The binder covered a largely helical face of its target, a GAF domain-containing protein from Actinokineospora. Two neighboring helices and the loops nearby presented a mixed surface, with exposed aromatic rings, small polar side chains and arginines.

Target sequence: MDIHTTHHDRRTPFDGGLGWTPTGVLAGVAAGSGRDDHQAEIARYDLGNPELLAHLDAAAARAVTALAARASLISVVVDTAARVLAAAGPITDVVGPPAADLCARVVEIGSHSVVDRAHSCLGVPLRSPWGHVLGAFCVVDTGAREFGDAELDWLTRAAGNAATVLQFYRDAR

Starting binder, a 66-residue minibinder: MSEARERLEALLEAVQDGEISIEEFYEALQDPEIKRAFLRFATEVPDEDLQRIFEELVIVYQERRR

Predicted starting complex, target first:
Amino acid sequence: MDIHTTHHDRRTPFDGGLGWTPTGVLAGVAAGSGRDDHQAEIARYDLGNPELLAHLDAAAARAVTALAARASLISVVVDTAARVLAAAGPITDVVGPPAADLCARVVEIGSHSVVDRAHSCLGVPLRSPWGHVLGAFCVVDTGAREFGDAELDWLTRAAGNAATVLQFYRDAR
Amino acid sequence: MSEARERLEALLEAVQDGEISIEEFYEALQDPEIKRAFLRFATEVPDEDLQRIFEELVIVYQERRR
Repeated sequence: MDIHTTHHDRRTPFDGGLGWTPTGVLAGVAAGSGRDDHQAEIARYDLGNPELLAHLDAAAARAVTALAARASLISVVVDTAARVLAAAGPITDVVGPPAADLCARVVEIGSHSVVDRAHSCLGVPLRSPWGHVLGAFCVVDTGAREFGDAELDWLTRAAGNAATVLQFYRDAR
Repeated sequence: MSEARERLEALLEAVQDGEISIEEFYEALQDPEIKRAFLRFATEVPDEDLQRIFEELVIVYQERRR
């Protein structure tokens, strides 16, 4: 409950460009000192490259199998929204606001996050070698499922590898 | 297993063993077939020792700009 970002502050936007959205991360990133740095970093990646997307699809598919999860997704924050780069499993059944909120939360706090409500979700940061948290690698399951240290460790390693793949599409001109 | 995959795995083992440097591994990745094999391999199996090599490689790659 405490990690569910959709329940956070309900304050109205006010002067200064602060926008409050259900995805917390966008508001937090916009308010934080790292917003411009994040936008500048993300702009360096060729996120539409079909070879990149195929590699990330393979990583997402591997996570579903390895963790016996219902679905997985790899997302980055672009502008004010989470952009799904890859997904595996029956996405329409499980992927929605809780998974989007999880991606936003992971980027905001820079560490893993778990949602334990209608869907059990584990998300870990996609971290560049220079410390930028670009987005999240998430797995989702139906019902109550506890993600333990082994699942967290596995997904953290997979996210590191996915972040490595992303670097080969950074500054592609 | 493809020939490119076999060569990649040998290169990774050589880097892990210190028989070649990370820079030499980077040079090997200039072969497009080896690079493709590497990127596919990186999505398949998380490994703590390989993770460090991947991070070092990315730094060299970005410094060299290709």

The binder's third helix lay across target H55, V165, F168 and Y169. The following loop met target W154, R157 and A158, and the fourth helix ran past target N161 and T164 toward Q167 and W130. Each trial altered the best design so far, called the parent. All structures and effects on binding described here were computed, not measured.

## Trial 1: L39→A and F54→L

Here is what L39→A and F54→L did to the binder: they sharply lowered its predicted affinity. Binder L39, in the third helix, had rested against target H55, V165, F168 and Y169, while binder F54, in the fourth, had covered target N161 and T164. The variant could not be placed reliably on the target. Shrinking both side chains probably removed too much hydrophobic packing, though their separate costs were unknown. The starting design remained the parent.

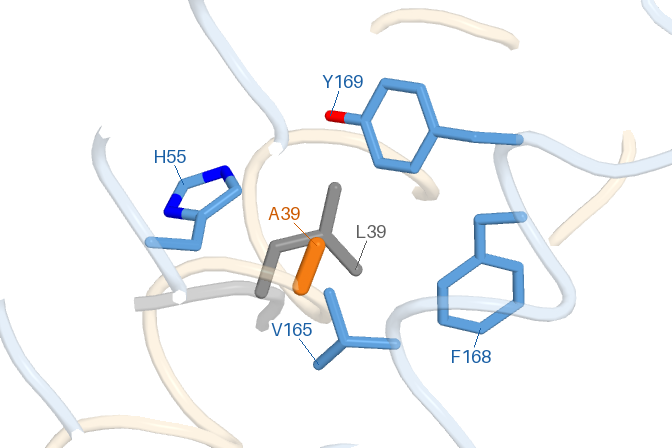
Binder L39→A is shown with the old side chain in gray, the new one in orange, and target H55, V165, F168 and Y169 in blue. Dashes in these pictures mark polar contacts in a single prediction; a bond that most other predictions lack is treated as absent in the text.

## Trial 2: V58→A

The predicted effect of V58→A on affinity was beneficial. In the fourth helix, valine had touched target P129, T164 and Q167, whereas alanine reached only Q167. However, binder Q51 now leaned against target R157, and binder I59 against target W130. Alanine is small and favors helices, so it may have let this helix settle more comfortably. A side chain can lose contacts while its neighbors gain. V58→A was carried forward.

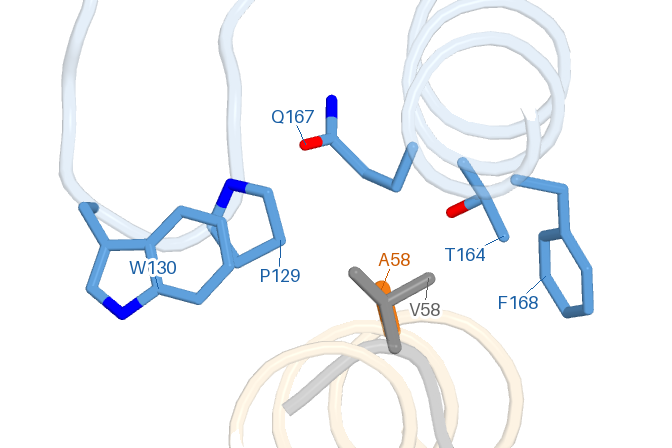
Binder V58→A is shown with target P129, W130, T164, Q167 and F168.

## Trial 3: R40→Y

The R40→Y variant's modelled binding fell far short of the parent's. Arginine, in the third helix, had only grazed target H55. Tyrosine made fuller contact with it, while binder Q51 lost its packing against target R157. These modest changes did not explain so large a drop, and the substitution was discarded.

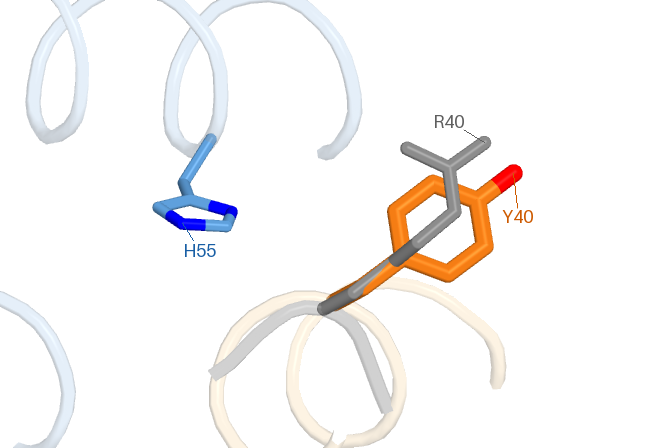
Binder R40→Y is shown beside target H55.

## Trial 4: F54→Y

With F54→Y installed, the design was predicted to be an inferior binder. Both rings lay against target N161 and T164, so the contacts offered no clear cause. Tyrosine adds a hydroxyl, which is costly to bury without a hydrogen-bond partner, and that may have been the penalty. F54 stayed.

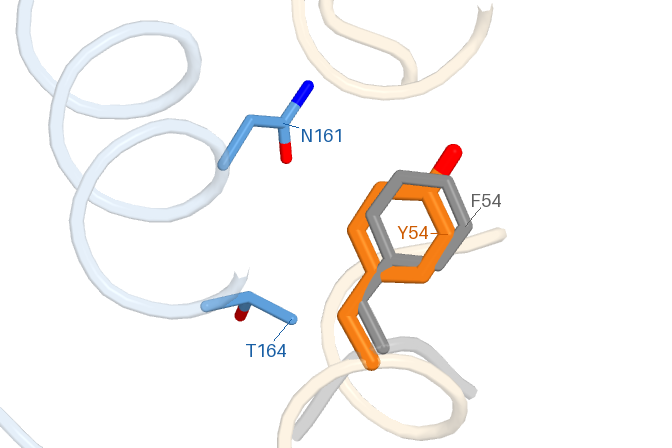
Binder F54→Y is shown with target N161 and T164.

## Trial 5: Y61→I

Here is what Y61→I did: it left predicted affinity about the same. Isoleucine, late in the fourth helix, kept tyrosine's contact with target F168 and added target Q167. Elsewhere, binder K35 gained a salt bridge to target E51, while binder L39 lost its packing against target H55, F168 and Y169 but formed a backbone hydrogen bond to H55. Gains and losses apparently balanced, suggesting that position 61 did not require a ring. The parent was retained.

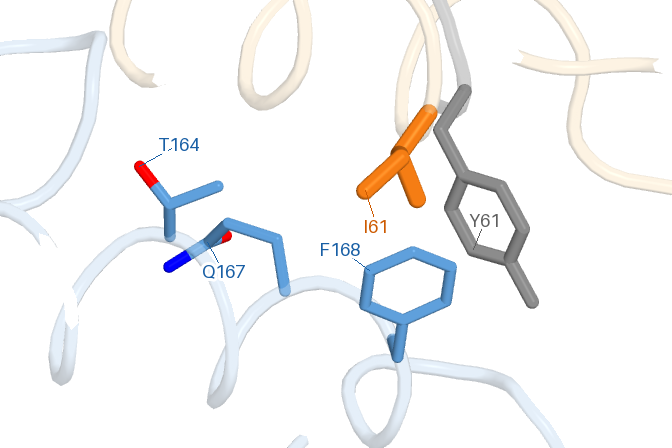
Binder Y61→I is shown with target T164, Q167 and F168.

## Trial 6: E44→W and Q51→L

The computed effect of E44→W and Q51→L on affinity was strongly detrimental. At the end of the third helix, tryptophan still touched target R62 but lacked the backbone hydrogen bond that E44 had made. In the fourth helix, binder Q51 had hydrogen-bonded to target N161 and the backbone of target R157. Leucine fitted against both residues and target G160, but its side chain cannot form hydrogen bonds. Binder I59 also left target W130. Trading polar bonds for nonpolar contact plausibly hurt, although neither substitution was tested alone. Both were dropped.

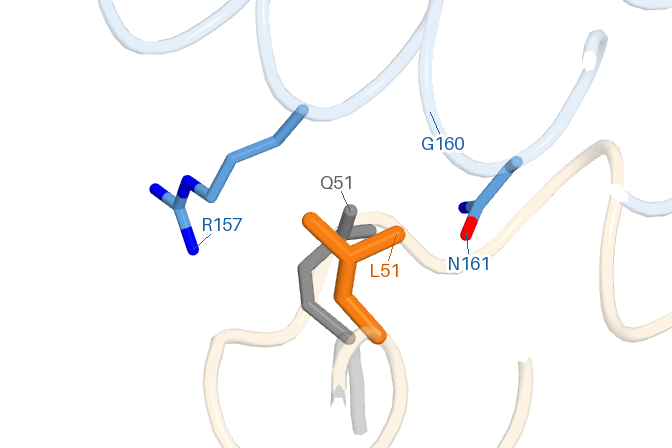
Binder Q51→L is shown with target R157, G160 and N161.

## Trial 7: R40→E, Q51→H and A58→R

The variant carrying R40→E, Q51→H and A58→R greatly underperformed the parent in predicted binding. Binder position 40 remained at the fringe of target H55. Histidine touched target R157 without glutamine's hydrogen bonds, and the new arginine reached target P129 as well as Q167. Meanwhile, binder I59 came away from target P129 and W130, and binder E44 lost its bond to target R62. Crowding at position 58 would fit the earlier preference for alanine, but the cause was not isolated. None was kept.

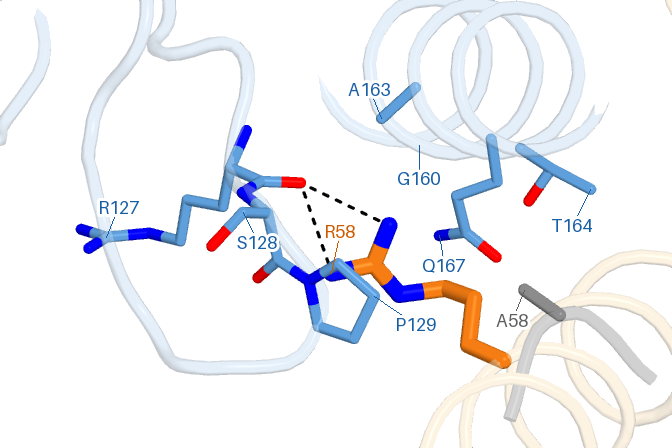
Binder A58→R is shown among target residues including P129, T164 and Q167.

## Trial 8: K35→R, A42→E and E55→R

With K35→R, A42→E and E55→R installed, the design was expected to be a much weaker binder. Binder R35 touched target F168 as lysine had, and binder position 55 went from brushing target P129 and T164 to having no stable partner. In the third helix, A42 had made a backbone hydrogen bond to target N161. Glutamate instead met target H55 and formed a salt bridge and backbone bond with target R62. The binder moved, separating its T43 from target H55 and A59. The new charge pair may have come at the expense of the overall fit. The parent stood.

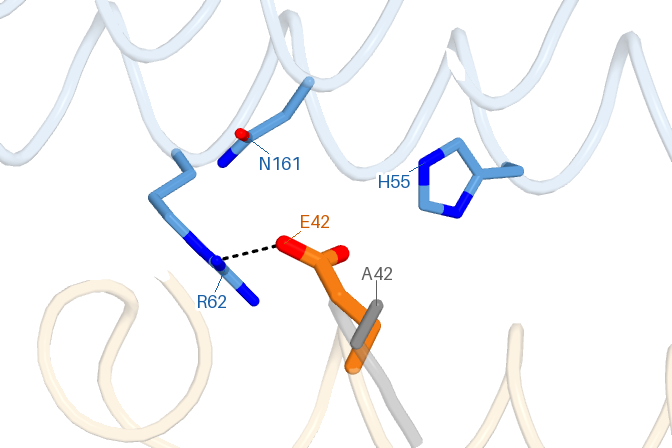
Binder A42→E is shown with target H55, R62 and N161, with the old binder overlaid on the new pose.

## Trial 9: Q62→L

Here is what Q62→L did: it greatly reduced predicted affinity. Near the end of the fourth helix, glutamine had touched target W130 and R170 and hydrogen-bonded to R170 and the backbone of target Q167. Leucine kept only the W130 contact, and binder V45 lost its backbone bond to target N161. The glutamine amide probably anchored this end of the helix in a way that a hydrocarbon could not. Q62 stayed.

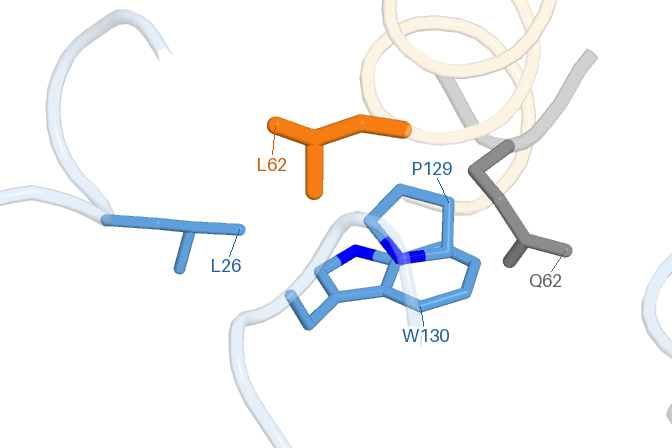
Binder Q62→L is shown with target L26, P129 and W130, with the old binder overlaid on the new pose.

## Trial 10: K35→L, V45→N and P46→L

Together, K35→L, V45→N and P46→L had a beneficial effect on predicted affinity. Binder L35 offered target F168 an uncharged partner in place of lysine. In the loop, N45 preserved the backbone bond to target N161, and L46 covered target W154, R157 and A158 as proline had, though without its backbone bond to R157. Binder R36 gained a salt bridge to target E51, and binder T43 replaced E44 in bonding to target R62. Leucines beside aromatic rings may have helped, but no single substitution could be credited. All three entered the parent.

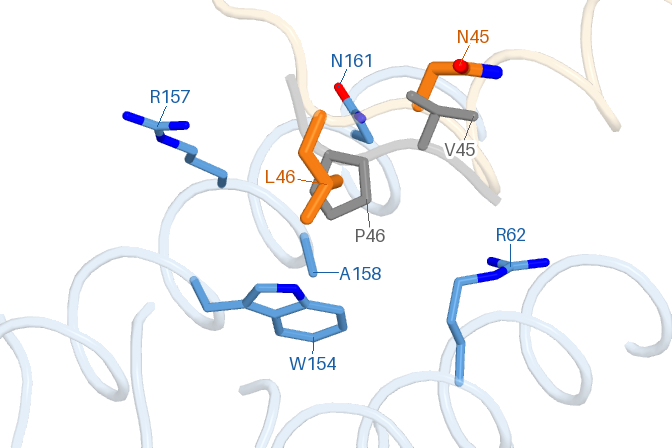
Binder P46→L and V45→N are shown with target R62, W154, R157, A158 and N161.

## Trial 11: T43→R

The T43→R variant's computed binding underperformed the parent's. Threonine, in the third helix, had touched target H55 and made a backbone bond to target R62. Arginine stretched along target A54, H55 and A58 to form a salt bridge with target E51, which binder R36 gave up. The binder repositioned, parting its F38 from target F168 and its L39 from target H55. The long side chain apparently just exchanged one salt bridge for another while disturbing the packing. T43 was retained.

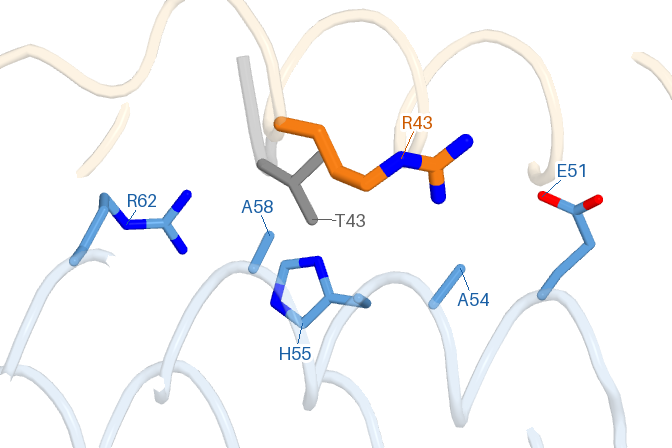
Binder T43→R is shown with target E51, A54, H55, A58 and R62, with the old binder overlaid on the new pose.

## Trial 12: L39→F

With L39→F installed, the design was modelled as a far poorer binder. Phenylalanine met the same target residues as leucine, H55, V165, F168 and Y169, but binder T43 lost its hold on target H55 and R62. The larger, rigid ring may have propped the third helix away. Alongside the first trial, where alanine came with another substitution, this suggested a site suited to leucine's size. L39 stayed.

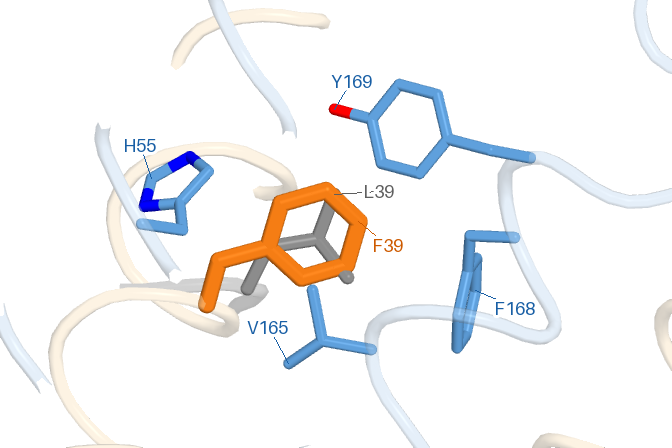
Binder L39→F is shown with target H55, V165, F168 and Y169.

## Trial 13: L46→M

Here is what L46→M did: it kept expected affinity essentially unchanged. Methionine held the loop's contacts with target W154 and R157 but not A158. Binder Q51 and F54 lost some packing around target R157 and N161, while binder T43 reached target V165. A flexible hydrophobic chain seemed an adequate replacement but offered no advantage, so L46 remained.

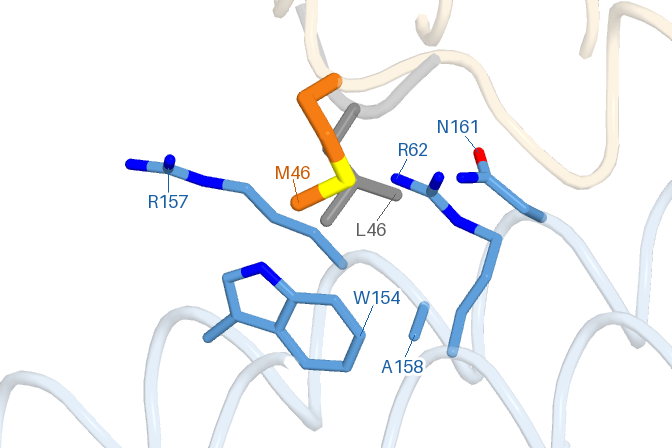
Binder L46→M is shown with target R62, W154, R157, A158 and N161.

## Trial 14: L46→Q

From L46→Q, no appreciable effect on affinity was predicted. Like methionine, glutamine touched target W154 and R157, missed A158, and came with the same losses at binder Q51 and F54. Binder Q62 gained a bond to the backbone of target R170. Since a polar side chain served about equally well, position 46 probably did not depend on strong hydrophobicity. The parent was unchanged.

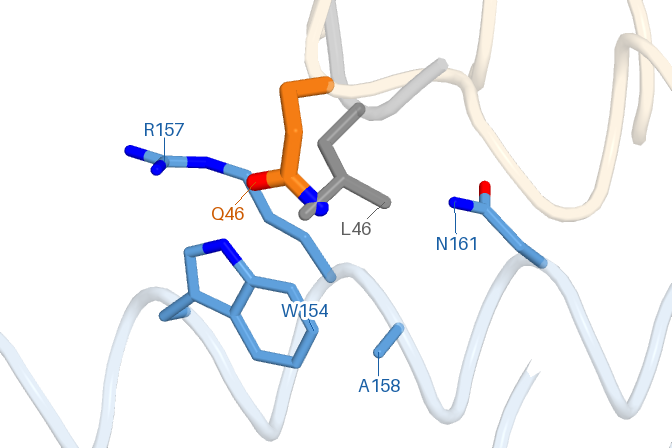
Binder L46→Q is shown with target W154, R157, A158 and N161.

## Trial 15: L29→R, F38→L and F54→Y

The variant with L29→R, F38→L and F54→Y trailed the parent by a wide margin in predicted binding. Binder L29, in the second helix, had skimmed target F168, binder F38 had rested against that ring, and binder F54 had covered target N161. No dependable binding arrangement emerged. F54→Y had already been unfavorable alone, and placing a charge and a smaller side chain near target F168 may have compounded it. All three were discarded.

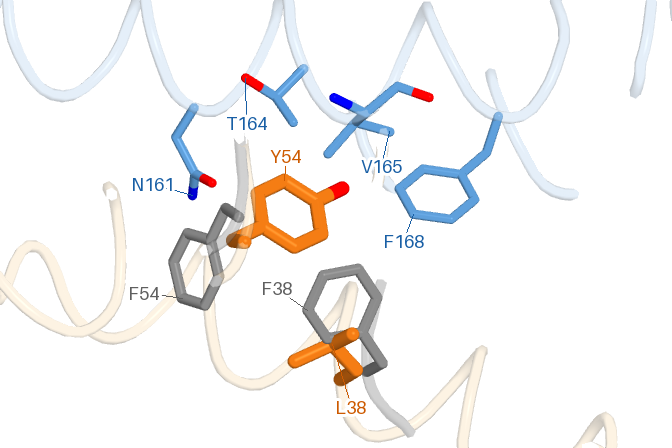
Binder F54→Y and F38→L are shown with target N161, T164, V165 and F168.

## Trial 16: Q51→H and Y61→R

With Q51→H and Y61→R installed, the design was predicted to be a superior binder. Histidine kept the hydrogen bond to target N161 and exchanged contacts with target R157 for one with G160. Binder Y61 had bonded to the backbone of target F168. Arginine stayed against that residue and bonded to the backbone of target Q167, F168 and R170. Binder F54 also regained target T164. Arginine's guanidinium suits the carbonyls exposed where a helix ends, which may explain the gain, although the two substitutions were not separated. Both were kept.

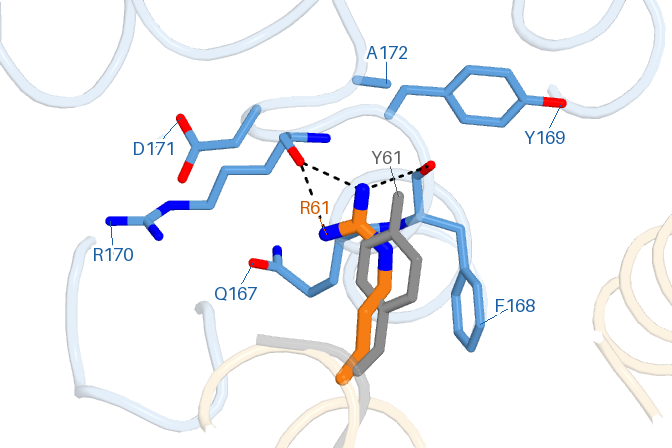
Binder Y61→R is shown with target Q167, F168, Y169, R170, D171 and A172.

## The resulting design

The best design carried K35→L, V45→N, P46→L, Q51→H, V58→A and Y61→R. Its interface was modelled with confidence, and its predicted binding was far better than the starting design's.

Final sequence: MSEARERLEALLEAVQDGEISIEEFYEALQDPEILRAFLRFATENLDEDLHRIFEELAIVRQERRR

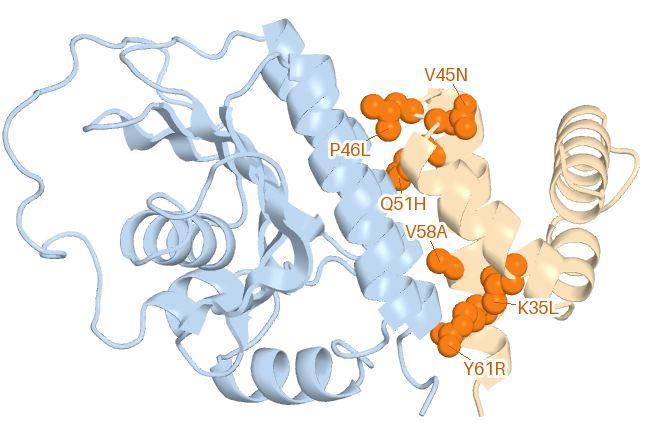
The whole final complex is shown with the target in pale blue, the binder in pale orange, and the side chains that differ from the start as orange spheres.

## What the predictions favored

On this target, the predictions favored a hydrophobic cluster around target F168, supplied by binder L29, L35, F38 and L39, with leucine preferred to phenylalanine at 39. Along the fourth helix, they favored phenylalanine over target N161 and T164 at binder position 54, and a small side chain at 58.

Hydrogen bonds surrounded this packing. The best design engaged target N161 through binder H51 and backbone bonds at binder 42 and 45, and held the target's Q167 to R170 stretch with binder R61 and Q62. Salt bridges joined binder R36 to target E51 and binder E48 to target R157, though neither binder residue was varied. Binder position 46 was tolerant, accepting leucine, methionine or glutamine.

The predictions disfavored tyrosine at binder 40 or 54, arginine at 43, and leucine in place of the hydrogen-bonding glutamine at 62. Less certainly, because other substitutions came along, they argued against shrinking binder 39, enlarging 42 or 58, and making 51 nonpolar. A new contact or salt bridge was a poor bargain when the surrounding fit suffered.